# Mutating a minibinder against a Bacillaceae phosphoglycerate mutase family protein

Target sequence: MEITLIRHGKSAWQEKKRWINSAQFSQWIAAYDAAGICQDHLPPSETLKKARKASVFITSALPRAVQSAEHLSPLCAVEKNELFREAELPVPFSSIRFLRLPVSLWLALARICWFCGYSPGVESYSQAVVRAERASQLLVEYAKLHETVVVVGHSWFHKLVGRQLIKKGWKCCTSKSTSYWHACTYIAE

Starting binder: MSVDEFMDPVAKPAEKVIKFLRGYLSDVKSGKVKFKSHHEREQMINILEDIIMILEMVAHFEI

A model of the two together, with the target as the first chain:
């Protein structure tokens, strides 16, 4: 039985050269979630081969995952499922309106705060772990029935799902990476 | 100061820390670093992976 987690392709939303405040960071997150992928950034042949082996093919409902799934041209029907959406990000320091930072620092700080329990208005780390356990259980059930499962989704959530699969006795047989199109394959008997 | 002028000097130290942490993570996974329990070892692996991934956002910023 195989479960393969594929990270979406390169985002079409590449606005990252500005000093922005917290309100602009909130808008940046919304724009990123609304964006698809760069059409000219193609998946590697190994990732295409894994996608075409799938008996079950799932994508996150976020546009960048849906468009990535389209580029992978799976041979079976694609199931769009919100369960596989990315781990959400809070907007930290919203009361400090004069604070301006590069987007990459906002992302790093937001993720640090999130790991530390700061999640106003978004899914918490603890809640994301519960969702990853549910997602991993669904994937195991599909793999028992259909042998080969592929998911197109997101790096942070896939890391949480992968941890749950390891706890269930699955083994990762590929190197871990956060690169676009990267395929992490988990195997079990 | 442009974002690139600010971030370029930050990326190099972040890459050095990433390299160090990946080396330590490899030692943990291979058993060179000892832990009181399997649970503690797994917690260390998870924390190191999360820190490395955060630092990669600072150093490489791929979205």
């Amino acid at each position: 039985m195989e479960i393969t987690l594929i990270r979406h392709g390169k985002s079409a939303w590449q606005e990252k050269k500005r000093w922005i405040n917290s309100a602009q960071f909130s808008q940046w997150i919304a724009a990123y979630d609304a964006a698809g992928i760069c059409q000219d950034h193609l998946p590697p042949s190994e990732t295409l081969k894994k996608a075409r082996k799938a008996s079950v093919f799932i994508t996150s409902a976020l546009p960048r995952a849906v468009q990535s799934a389209e580029h992978l041209s799976p041979l079976c029907a694609v199931e769009k499922n919100e369960l596989f959406r990315e781990a959400e990000l809070p907007v930290p320091f919203s009361s400090i309106r004069f604070l301006r930072l590069p987007v990459s620092l906002w992302l790093a700080l937001a993720r640090i705060c999130w790991f530390c329990g700061y999640s106003p208005g978004v899914e918490s780390y603890s809640q994301a772990v519960v969702r990853a356990e549910r997602a991993s259980q669904l994937l195991v059930e599909y793999a028992k029935l259909h042998e080969t499962v592929v998911v197109v989704g997101h790096s942070w959530f896939h890391k949480l799902v992968g941890r749950q699969l390891i706890k269930k006795g699955w083994k990762c047989c590929t190197s871990k990476s956060t690169s676009y199109w990267h395929a992490c394959t988990y195997i079990a008997e | 100061m442009s974002v690139d002028e600010f971030m370029d000097p930050v990326a190099k130290p972040a890459e050095k820390v990433i390299k160090f942490l990946r080396g330590y993570l490899s030692d943990v996974k291979s058993g060179k670093v000892k832990f009181k329990s399997h649970h503690e070892r797994e917690q260390m692996i998870n924390i190191l992976e999360d820190i490395i991934m955060i630092l990669e956002m600072v150093a490489h910023f791929e979205i």

All structures and binding outcomes here came from computation, and none was measured in an experiment.

## N46Q and D50Y

Combining N46Q and D50Y in the starting binder, the first template, was predicted to weaken binding greatly. N46 had hydrogen-bonded to target R163, while D50 had formed salt bridges with target K159 and R163. Tyrosine is bulky and lacks that negative charge, but the design could not be placed reliably, and the two effects could not be separated.

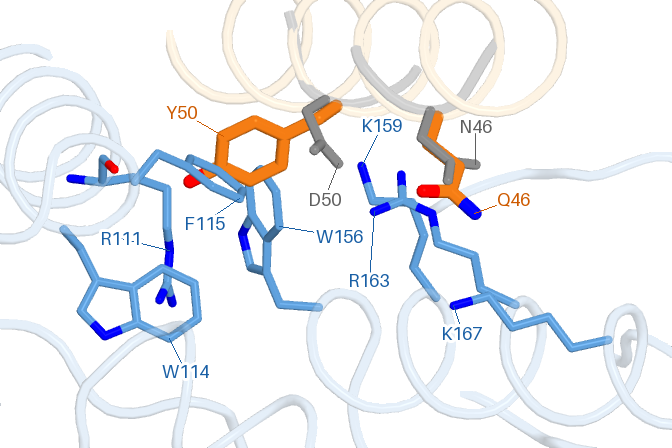
D50Y and N46Q laid onto the template's pose near target F115, K159 and R163, with old side chains gray, new ones orange and target residues blue. In every panel, a dashed line is a polar contact in that particular model; a bond that most other predictions lack is treated as absent in the text.

## M7S

M7S made the modelled interaction much weaker. Methionine, in the binder's first helix, had rested against target P102 and L105; serine hydrogen-bonded to target K17 instead. Binder M1 and V3 also lost contacts with target K17, R18 and W19, suggesting that a small polar residue could not hold this end in place.

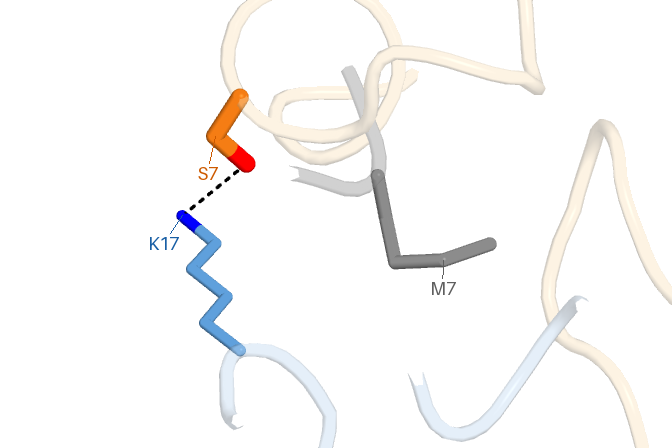
M7S beside target K17, with the old binder laid onto the new pose.

## F6Y

F6Y was predicted to be strongly deleterious. The phenylalanine had packed against target W19, P102 and L105, whereas tyrosine met K16, and the same binder M1 and V3 contacts disappeared. The added hydroxyl was probably a poor fit for this nonpolar patch.

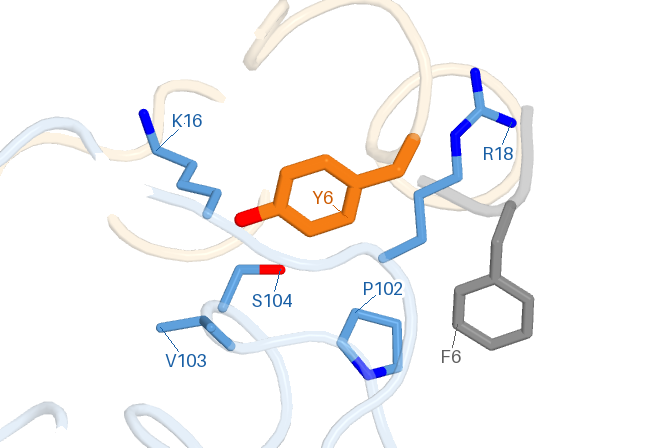
F6Y near target K16, R18 and P102, with the old binder laid onto the new pose.

## Q43R and E62Q

With Q43R and E62Q, the modelled interaction got stronger, and this design became the template. Binder position 43 made no lasting target contact either way. Q62 stayed against target Y180 and added a backbone hydrogen bond with target R7. Binder V58 also reached target L105, and binder I63 bonded to the backbone of target S11. A better-seated tail might explain the gain, though neither mutation was tested alone.

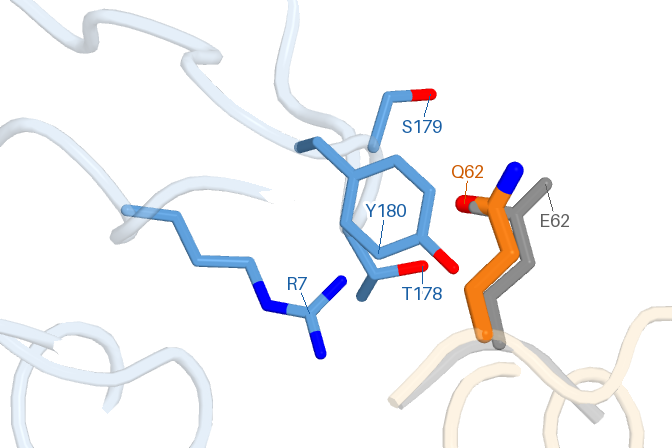
E62Q near target R7, T178, S179 and Y180.

## E49Y, D50Y and M53D

Together, E49Y, D50Y and M53D were predicted to weaken binding severely, leaving no trustworthy pose. The binder's second helix gave up the acids that had paired with target K159, R163 and K176. It also put a charge where M53 had packed against target W156 and its neighbors. Any of these changes could have been costly.

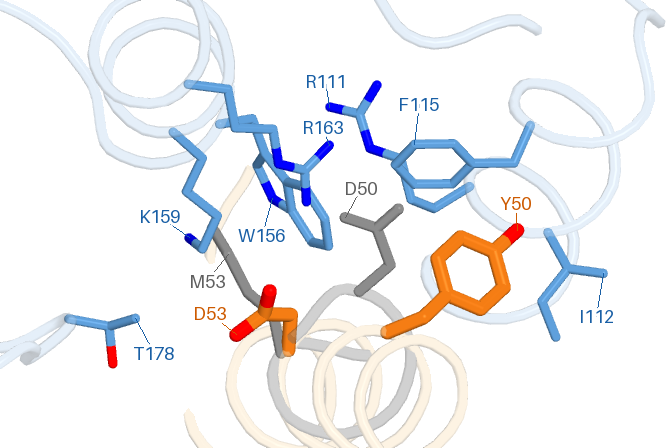
M53D and D50Y near target F115, W156, K159 and R163.

## N46Q

On its own, N46Q was predicted to be highly deleterious. Glutamine kept the packing and backbone hydrogen bond with target R163 but lost asparagine's side-chain bond. Far away, binder M1 and V3 again lost contacts. The longer side chain may have shifted the binder, although the local contacts did not explain so large a drop.

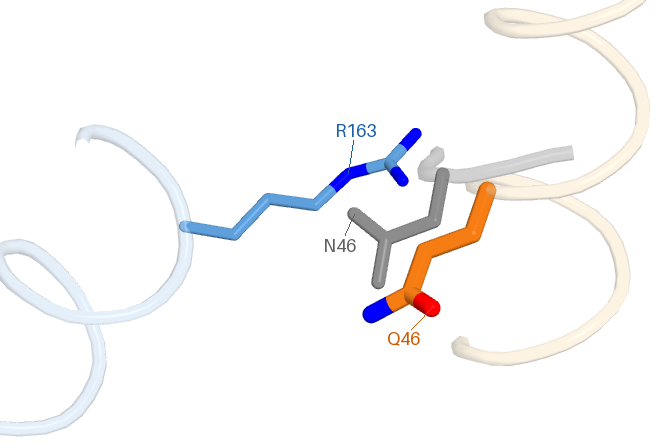
N46Q beside target R163.

## N46D

N46D was predicted to be neutral, so the template kept N46. Aspartate, about the size of asparagine, traded the side-chain hydrogen bond for a salt bridge with target R163. That arginine already paired with binder E49 and D50, so another acid perhaps had little to add.

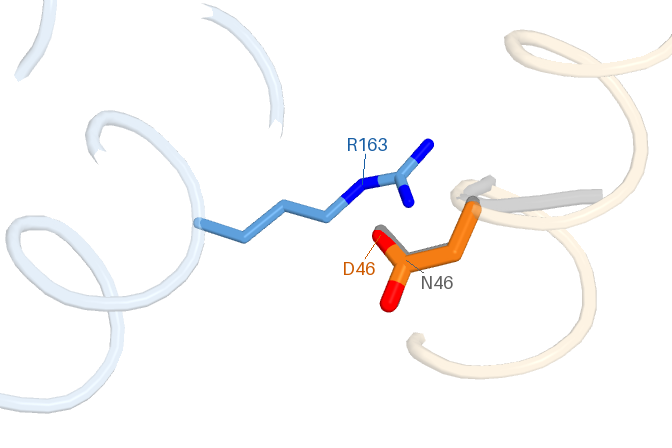
N46D beside target R163.

## M7Q, M53Q and F61L

The modelled interaction got far weaker with M7Q, M53Q and F61L. Q7 lost methionine's hold on target P102 and L105, and binder M1 and V3 slipped again. Q53 gained hydrogen bonds to target S155 and K159. In the binder's tail, L61 kept target V103 and S104 but no longer reached K16, W28 or L107. The new polar bonds apparently could not make up for the lost packing.

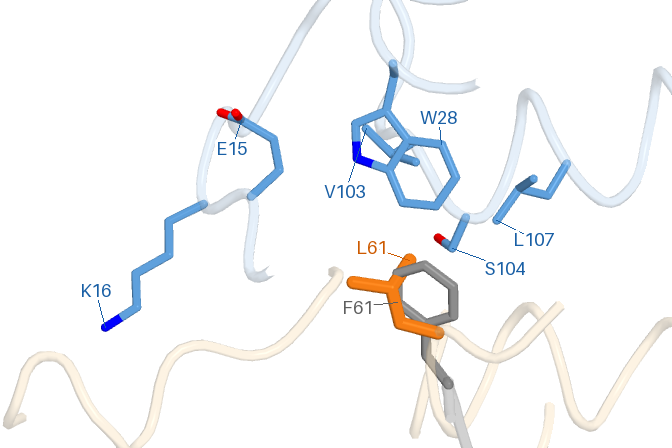
F61L near target K16, W28, V103, S104 and L107.

## V3A, D50Q and F61Y

A design carrying V3A, D50Q and F61Y was predicted to bind far more weakly and had no dependable pose. Alanine shortened a side chain that had nestled against target K17, R18, W19 and P102. Glutamine removed the charge facing target K159 and R163, and tyrosine added a hydroxyl to a packed ring. Their individual costs remained unknown.

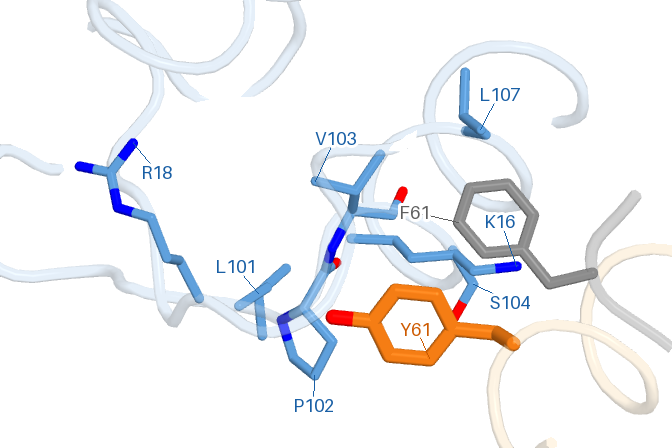
F61Y laid onto the template's pose near target K16, V103, S104 and L107.

## M1S

M1S weakened the modelled interaction sharply. M1 had made a backbone hydrogen bond with target W19, while S1 had no stable contact, and binder V3 left target K17, R18 and W19. New contacts, including a hydrogen bond from binder D8 to target S104, did not compensate. Serine offers the same backbone, so methionine's contribution was probably indirect.

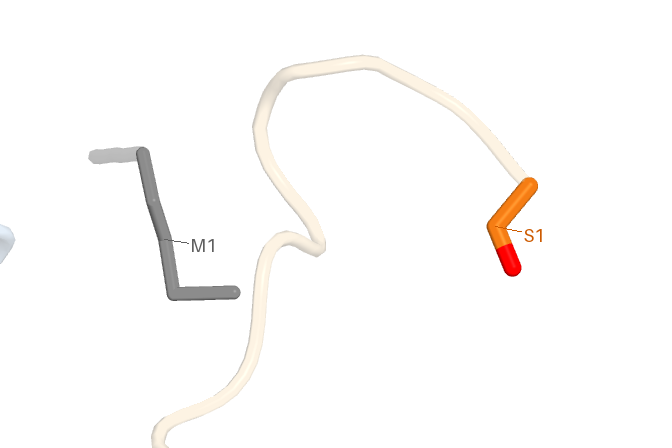
M1S, with the old binder laid onto the new pose and no target residue close enough to draw.

## K29E, E40D and N46H

K29E, E40D and N46H were jointly predicted to be beneficial, and all were carried into the template. Binder positions 29 and 40 had no steady target contact before or after. H46 kept the packing and backbone bond with target R163 but, like glutamine, lost the side-chain bond, so that bond appeared dispensable. The contacts did not explain the gain or show which mutation caused it.

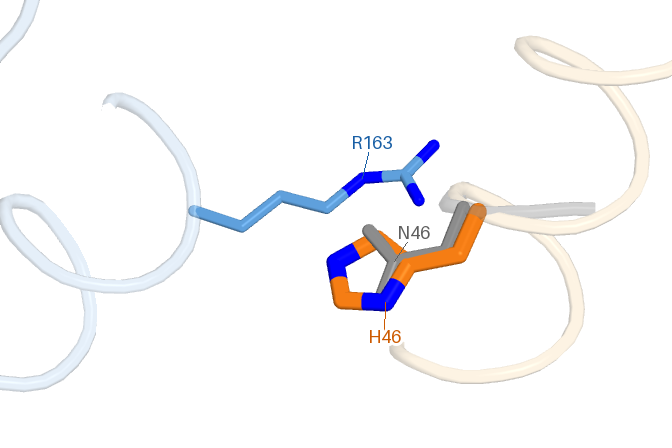
N46H beside target R163.

## P9K, E29K and Q62E

P9K with the reversions E29K and Q62E was predicted to weaken binding. Binder positions 9 and 29 stayed off the interface, and E62 kept glutamine's contacts with target R7 and Y180. Binder D4 stopped packing against target K17, and binder I63 lost its bond to target S11. The added lysines might have been unfavorable near this basic surface, but that was not isolated.

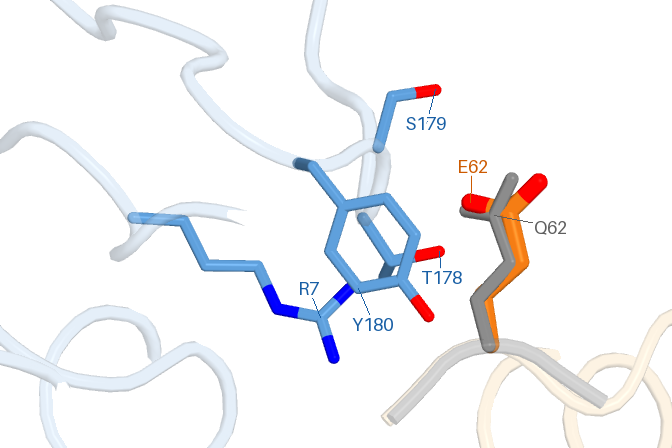
Q62E near target R7, T178, S179 and Y180.

## M7H

For M7H, the prediction was a large loss of binding strength. Histidine found no consistent partner in place of target P102 and L105, and the binder's M1 and V3 contacts loosened once more. Together with serine and glutamine, this suggested that the site needed methionine's flexible, nonpolar chain.

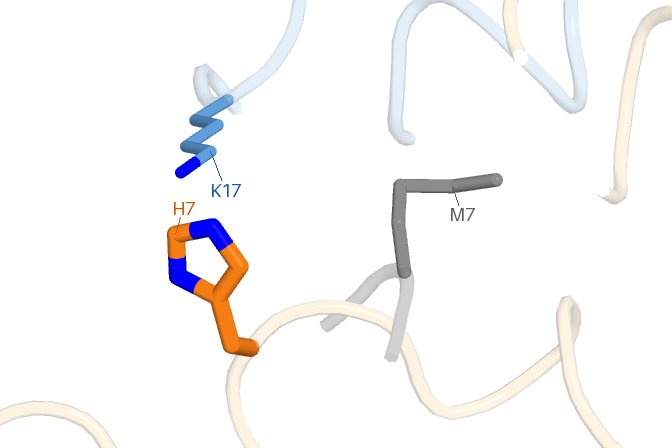
M7H near target K17, with the old binder laid onto the new pose.

## P13V

P13V was predicted to strengthen binding and joined the template. Neither residue made steady contact with the target, and some contacts were actually lost: binder F6 with target L105, binder M57 with target W156, and binder I63 with target S11. The benefit may have come from within the first helix, since valine supplies the backbone hydrogen-bond donor that proline lacks.

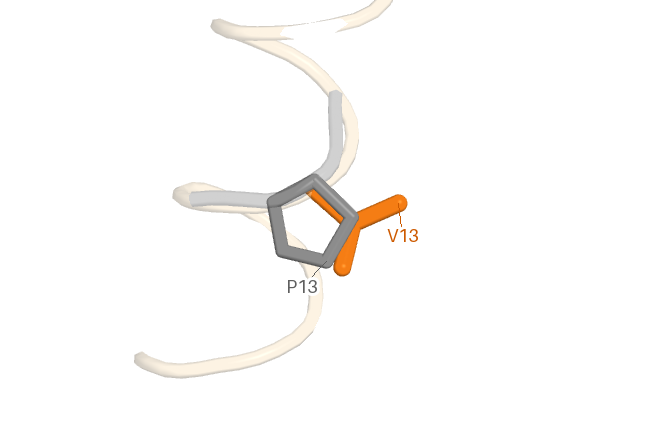
P13V, with no target residue close enough to draw.

## E49D and F61M

Pairing E49D with F61M made the modelled interaction weaker. The shorter D49 kept its salt bridge with target K176 but lost R163. M61 touched only target S104, where phenylalanine had also covered K16 and V103. Binder D50 lost its bridge to target K159 as well. Reduced reach at either position may have outweighed the contacts regained elsewhere.

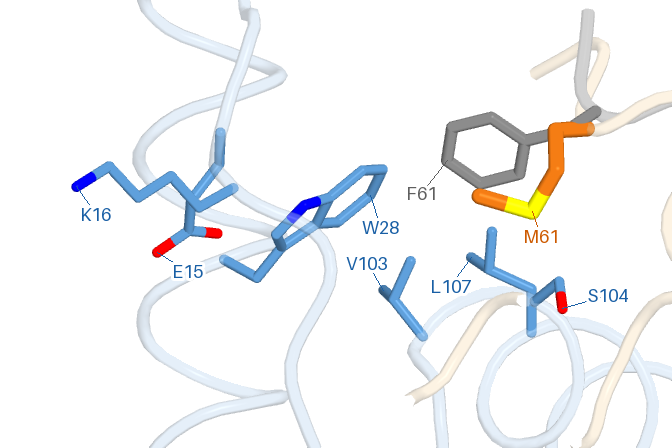
F61M near target K16, V103 and S104.

## The final design

The best design carried P13V, K29E, E40D, Q43R, N46H and E62Q. It had a confidently modelled interface and was predicted to bind much more strongly than the starting binder.

Final sequence: MSVDEFMDPVAKVAEKVIKFLRGYLSDVESGKVKFKSHHDRERMIHILEDIIMILEMVAHFQI

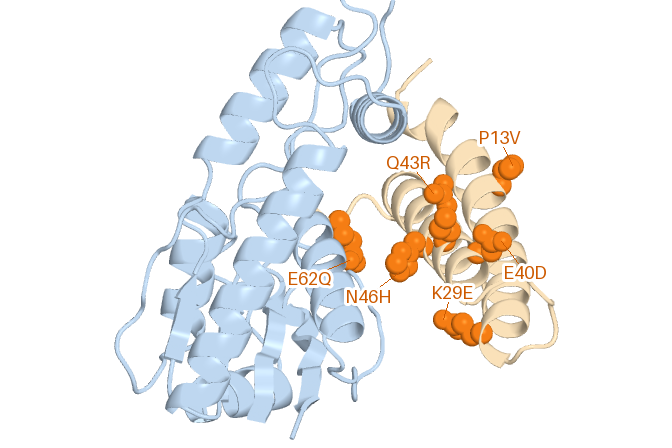
The final complex, with the target pale blue, the binder pale orange and side chains that differ from the start as orange spheres.

## What this target wants

The predictions favored a nonpolar binder N-terminus, with M1, V3, F6 and M7 along the target's K17–W19, P102 and L105 patch. Polar replacements at positions 1, 6 and 7 each carried a large predicted cost.

On the second helix, the models favored keeping the acids E49 and D50 opposite target K159, R163 and K176, although these were only mutated in combinations. Hydrophobic binder M53, I54, M57 and V58 covered the surface around target L105, L107, F115 and W156. Binder position 46 accommodated asparagine, aspartate or histidine, while glutamine was best avoided.

In the tail, the preferred designs kept aromatic F61 against target K16, V103 and S104, with Q62 beside target Y180 and I63 against target W28 and Y32. Away from the interface, the predictions favored valine over proline at binder position 13.